A binder for this site on the DUF3519 domain-containing protein from Helicobacter pylori had a mixed chemical problem to solve. It had to cover aromatic and other nonpolar side chains while accommodating the lysines, arginines and aspartates around them.

Target sequence: HNYSEFKNDGLGAINKLLETKKGFVAGAFHKQGLGDIDLVWGKGGKDGYGLAHILERRMQNNKDLKQSEKEKYALSIVKSIPNIIHNGAFKRDSKNRAYIEYQGIKVGLKDNWMGDNLKNKWVITAYEDIRE

Starting binder, an 80-residue helical minibinder: DENKTDDEKDWDAFMEILETIENIVKPMAETPKKRRRLIRLMERILAILEALEPIIGSKEFTGIVNLAEMPLKATKQLDQ

The binder met the target with its first and third helices. All structures and outcomes here were computed predictions of that interface, not measurements. Mutations always refer to the binder.

## Candidate 1

Ala29→Tyr + Glu60→Asn made little difference in the prediction. Tyr29 still packed against the target's Met114 and added a hydrogen bond to Trp113, but the binder's Thr75 lost its own bond to that tryptophan. Asn60 gave up the salt bridge to the target's Lys43. Gains and losses may have cancelled, and the starting design stayed in place.

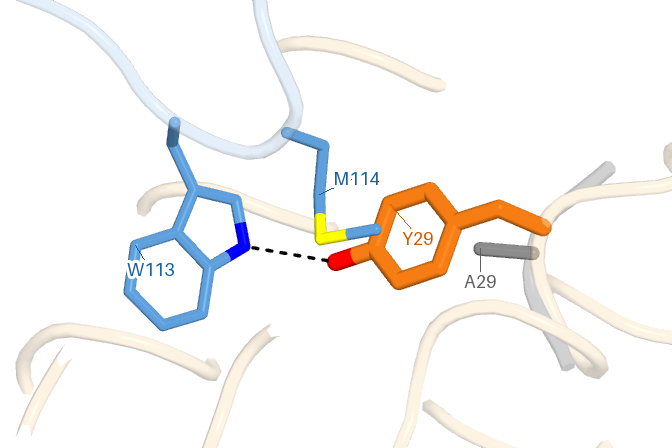
Ala29→Tyr near the target's Trp113 and Met114, with the old side chain gray, the new one orange and target residues blue. Only one of the repeated predictions is pictured each time, with dashes for its possible hydrogen bonds; the text follows the consensus of the predictions, so the two can differ.

## Candidate 2

Asp7→Leu + Ala74→Phe was predicted to bind worse and was dropped. Leu7 lay against the target's Arg58 and Tyr127 but could not replace aspartate's salt bridge to the arginine. Phe74 extended its packing to the target's Lys110 and Leu118, while the binder's Glu22 and Glu60 lost their salt bridges. The added nonpolar contact apparently did not repay the lost charge pairing.

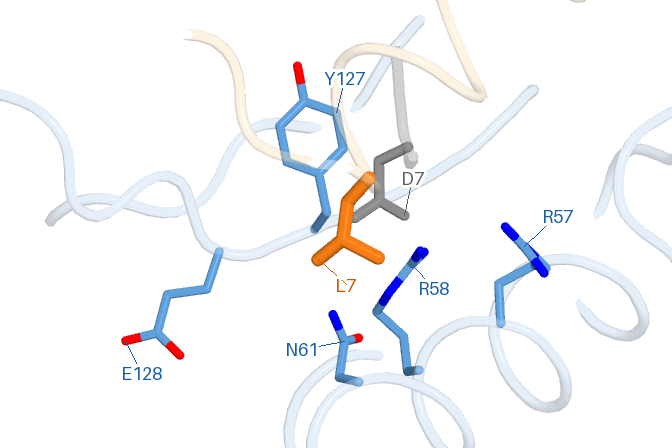
Asp7→Leu beside the target's Arg57, Arg58 and Tyr127.

## Candidate 3

Lys4→Glu + Val25→Leu came out ahead in the prediction and became the best design so far. Lys4, in the binder's opening loop, had sat near the target's Lys95, positive against positive. Glu4 instead formed salt bridges with Lys95 and Arg97. Leu25 packed on the target's Met114, as valine had. The charge reversal seemed the likelier explanation, although it was not tested alone.

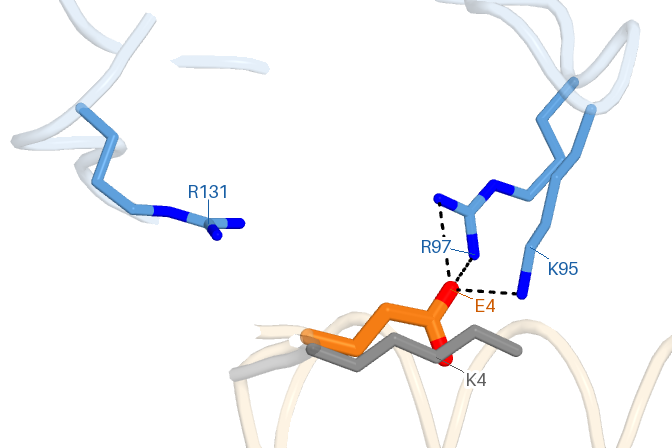
Lys4→Glu with the target's Lys95, Arg97 and Arg131.

## Candidate 4

The calculation disfavored Asp7→Glu + Phe14→Leu, so neither was kept. The longer Glu7 retained the salt bridge to the target's Arg58 and added hydrogen bonds to His53 and Thr125. Leu14 touched the target's Tyr49 and Ile124, as phenylalanine had, but the binder's Trp11 and Leu18 each lost some packing. Removing the ring may have loosened this hydrophobic cluster, or Glu7 may have fitted less well than its contacts suggested.

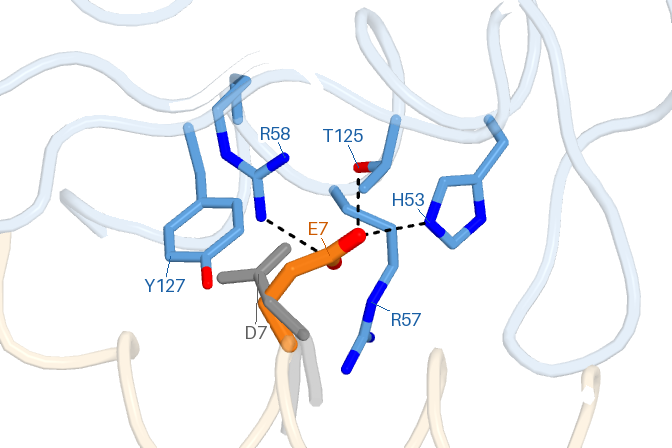
Asp7→Glu among the target's His53, Arg58, Thr125 and Tyr127.

## Candidate 5

With Glu4→Leu + Leu78→Asn, predicted binding stayed about level, and the pair was not adopted. Leu4 lost the salt bridges to the target's Lys95 and Arg97 and only grazed Arg131. Asn78 traded packing on the target's Asp116 for a hydrogen bond to the Trp113 backbone. Unless that bond compensated, removing lysine's repulsion at position 4 may have mattered more than adding an acid.

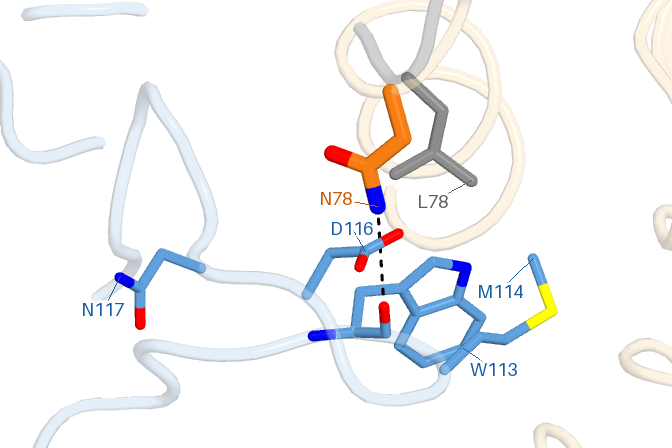
Leu78→Asn near the target's Trp113, Met114 and Asp116.

## Candidate 6

Lys26→Phe + Glu69→Phe was expected to hurt and was set aside. Phe26 simply took over lysine's contact with the target's Met114. Phe69 still lay against the target's Phe24 but could not hydrogen bond to the His1 backbone as glutamate had. The binder's Met70 also lost contact with Phe24, and its Gln77 lost a bond to the target's Asn120 backbone, suggesting that the third helix sat less well.

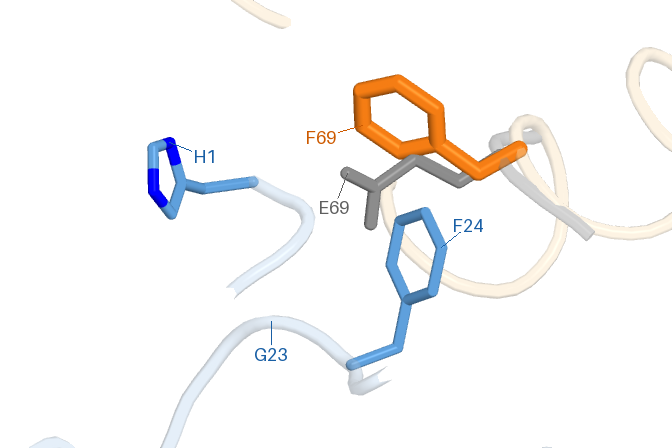
Glu69→Phe next to the target's His1, Gly23 and Phe24.

## Candidate 7

Asp12→Leu + Glu22→Ala left the prediction essentially unchanged and was not carried forward. Leu12 abandoned salt bridges to the target's Lys95 and Arg97. Ala22 lost the salt bridge to the target's Lys110 and a hydrogen bond to the Met114 backbone, though it packed on Trp113 and Met114. These polar contacts may have been worth little, as often happens when water competes for them.

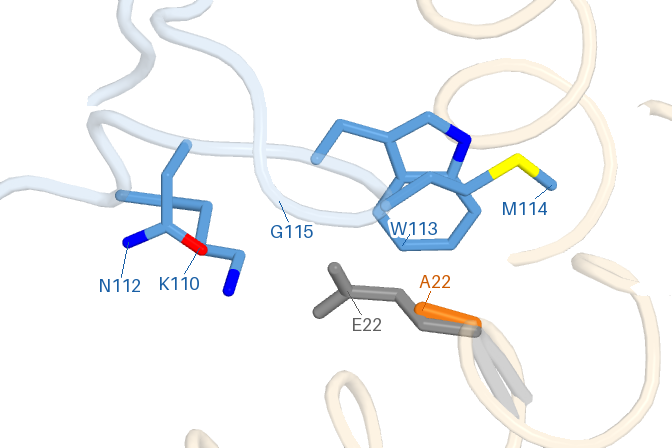
Glu22→Ala facing the target's Lys110, Trp113 and Met114.

## Candidate 8

Met15→Glu + Lys73→His came out behind in the prediction, and both were discarded. Glu15 turned packing on the target's Lys110 into a salt bridge. His73 stayed against the target's Phe24 but, being shorter and mostly neutral, lost lysine's salt bridge to Asp38. The binder's Trp11 also slipped off the target's Tyr99 and Tyr127. Either loss could have outweighed the new charge pair.

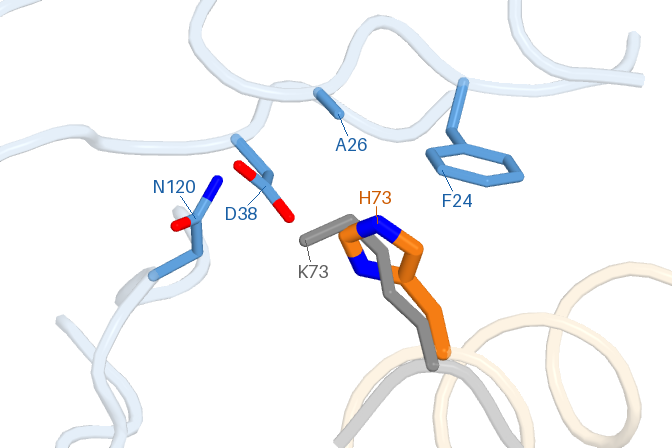
Lys73→His with the target's Phe24, Ala26 and Asp38.

## Candidate 9

Met70→Ile + Thr75→Ile was predicted to bind far worse and went no further. The flexible Met70 had reached the target's Phe24, Asp38, Val40 and Trp122, whereas the shorter, branched Ile70 reached only Trp122. Ile75 lacked the hydroxyl that had bonded to the target's Trp113. Since that bond also vanished in candidate 1 without a net penalty, the lost reach at position 70 was the stronger suspect.

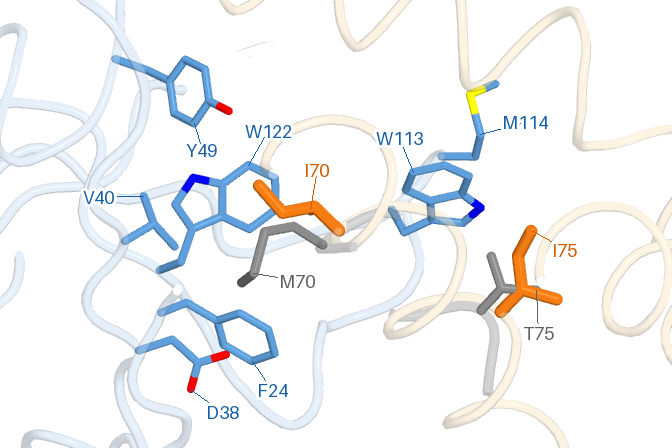
Met70→Ile + Thr75→Ile with the target's Phe24, Val40, Trp113 and Trp122.

## Candidate 10

The calculation favored Pro71→Met + Ala74→Lys, which became the best design so far. Ala74 had touched only the target's Trp113. Lys74 laid its hydrocarbon stem along Trp113, Leu118 and Trp122, hydrogen bonded to the Asn120 backbone, and took over the Asp38 salt bridge from the binder's Lys73. Unlike the earlier phenylalanine, it served both the nonpolar and the polar parts of this spot. Met71 kept proline's contact with Trp113 and may also have steadied the helix, so the credit could not be divided.

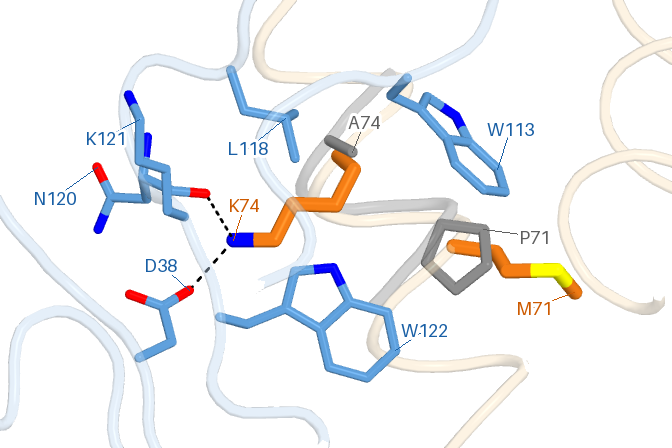
Pro71→Met + Ala74→Lys with the target's Asp38, Trp113, Leu118, Asn120 and Trp122.

## Candidate 11

Met71→Trp + Lys73→Tyr fell far behind in the prediction and was rejected. Trp71 packed on the target's Trp113, as methionine had, and Tyr73 added the target's Ala26 to the existing Phe24 contact. The contacts did not explain the drop, though a bulky, rigid indole may have been hard to seat against Trp113.

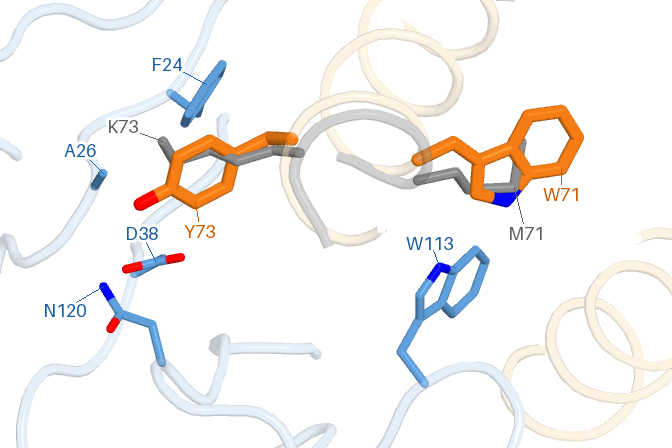
Met71→Trp + Lys73→Tyr near the target's Phe24, Ala26 and Trp113.

## Candidate 12

Met15→Glu + Glu16→Ser was expected neither to help nor to hurt, so the design stayed as it was. Glu15 again paired with the target's Lys110, while position 16 made no lasting target contact before or after. This hinted that His73 had been the costly mutation in candidate 8, although the surrounding design had since changed.

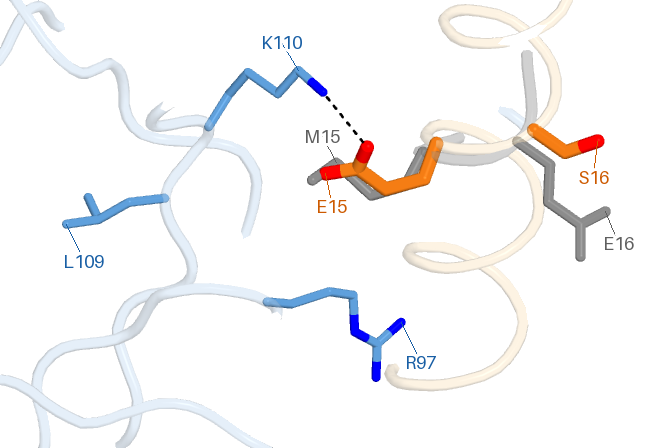
Met15→Glu + Glu16→Ser with the target's Arg97, Leu109 and Lys110.

## Candidate 13

For Lys26→Tyr + Lys74→Arg, the prediction was roughly a tie, and the lysines were retained. Tyr26 kept the contact with the target's Met114. Arg74 reproduced lysine's salt bridge to the target's Asp38, its bond to the Asn120 backbone and its nonpolar packing. Either long, positively charged side chain appeared to suit position 74.

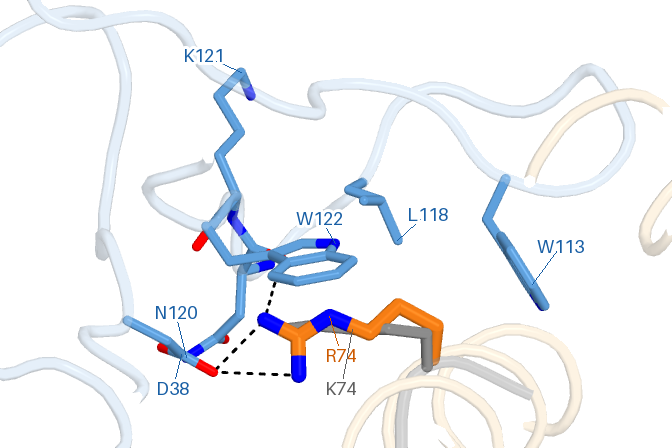
Lys74→Arg among the target's Asp38, Trp113, Leu118, Asn120 and Trp122.

## Candidate 14

Met15→Arg + Arg35→Met was predicted to bind better and became the best design so far. Where methionine had packed on the target's Lys110, Arg15 hydrogen bonded to the Lys95 backbone and lay against Arg97 despite their like charges. The binder's Glu4 and Glu8 gained salt bridges to Arg97, which plausibly offset the repulsion. Met35, in the second helix, only brushed the target's Met114, where arginine had made no stable contact. Position 15 looked more influential, but was not isolated.

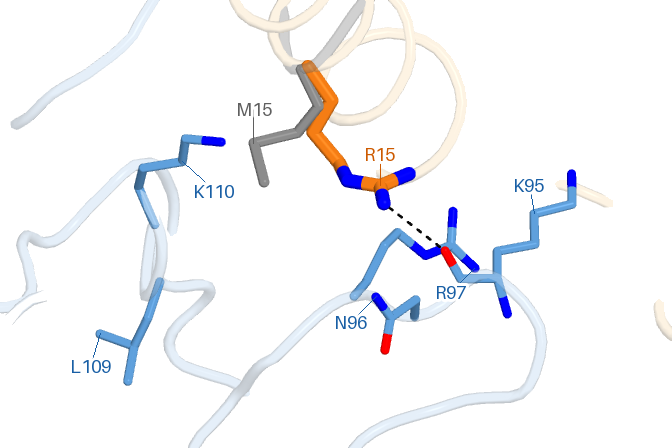
Met15→Arg beside the target's Lys95, Arg97 and Lys110.

## Candidate 15

Met71→Trp + Leu78→His was strongly disfavored by the calculation and was not kept. Trp71 again preserved the contact with the target's Trp113. His78 gained a hydrogen bond to the target's Asp116 but lost leucine's packing on Trp113. Tryptophan at position 71 had now accompanied a large drop with different partners, making it the probable cause.

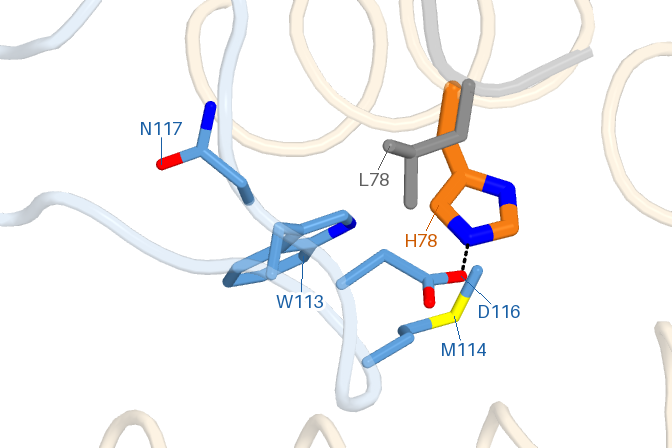
Leu78→His with the target's Trp113, Met114 and Asp116.

## Candidate 16

Trp11→Met + Glu60→Gln was expected to hurt, and the earlier residues stayed. Trp11 had spread across the target's strands, and the slimmer Met11 held on to Arg97, Gly108 and Thr125 while losing Ala98, Tyr99, Ile124 and Tyr127. Gln60 replaced the salt bridge to the target's Lys43 with hydrogen bonds to Lys43 and the Gly44 backbone. A neutral amide at position 60 had been tolerated in candidate 1, pointing to the missing indole as the main cost.

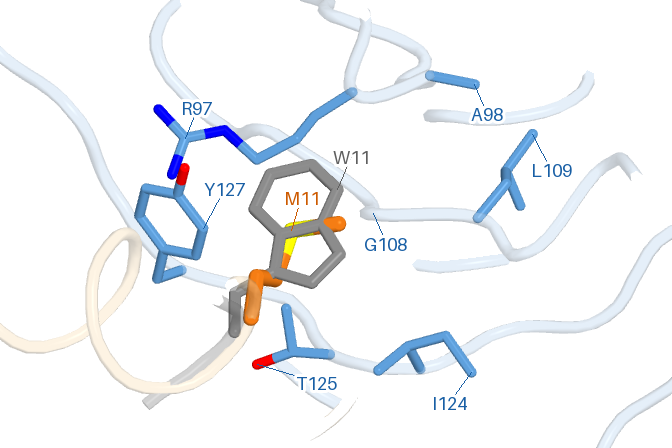
Trp11→Met against the target's Arg97, Gly108, Ile124, Thr125 and Tyr127.

## Candidate 17

Glu2→Arg + Glu22→Pro came out far behind in the prediction and was discarded. Position 2 had no steady contact with the target in either form. Pro22 packed on the target's Trp113 and Met114 but lost the Lys110 salt bridge and the bond to the Met114 backbone. Alanine had lost these too without a net penalty, so proline, which lacks a backbone NH, more likely did harm by distorting the first helix.

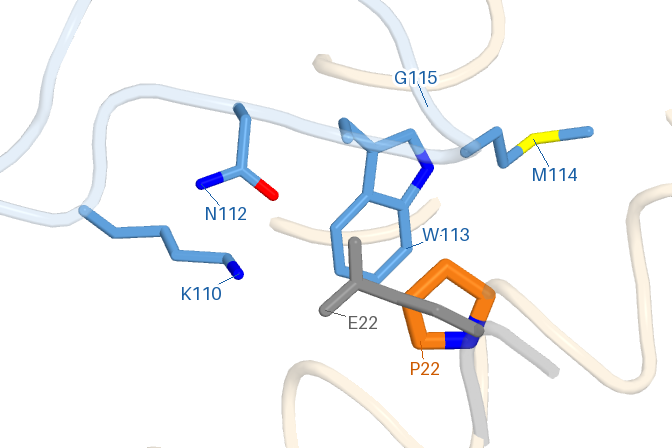
Glu22→Pro near the target's Lys110, Trp113 and Met114.

## What the predictions favor

Candidate 14 was the best overall and was predicted to bind far better than the start. It carried Lys4→Glu + Met15→Arg + Val25→Leu + Arg35→Met + Pro71→Met + Ala74→Lys.

Final binder sequence: DENETDDEKDWDAFREILETIENILKPMAETPKKMRRLIRLMERILAILEALEPIIGSKEFTGIVNLAEMMLKKTKQLDQ

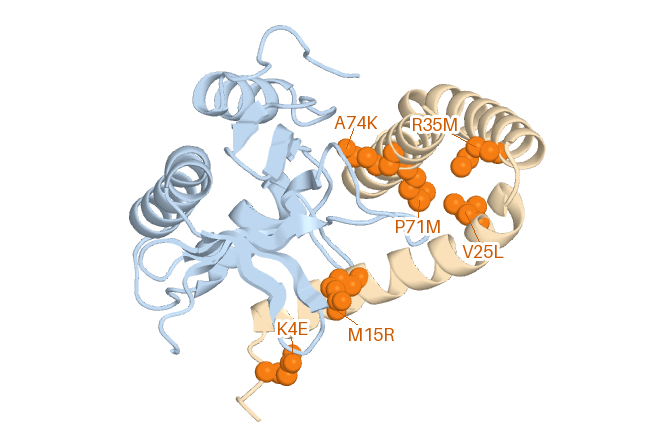
The whole final complex, with the target pale blue, the binder pale orange and side chains that differ from the start as orange spheres.

Although the mutations came in pairs, the predictions pointed to a nonpolar core of well-fitted side chains. They favored the binder's Trp11 across the target's strands, Phe14 against Tyr49 and Ile124, and a long, flexible Met70 spanning Phe24, Val40 and Trp122. Binder positions 18, 25, 71 and 78 covered the target's Trp113 with leucine or methionine.

Around that core, the calculation favored lysine or arginine at binder position 74, pairing with the target's Asp38 while packing beside its tryptophans. It also favored keeping Asp7 opposite the target's Arg58 and Glu69 by the His1 backbone. Near the target's Lys95 and Arg97, it preferred an acidic or neutral residue at binder position 4 and welcomed Arg15 with acids close by. Salt bridges from binder positions 12, 22 and 60 appeared more dispensable.

The choices to avoid, by these predictions, were lysine at position 4, proline at 22, tryptophan at 71, smaller side chains at 11 and 14, and a short, branched one at 70.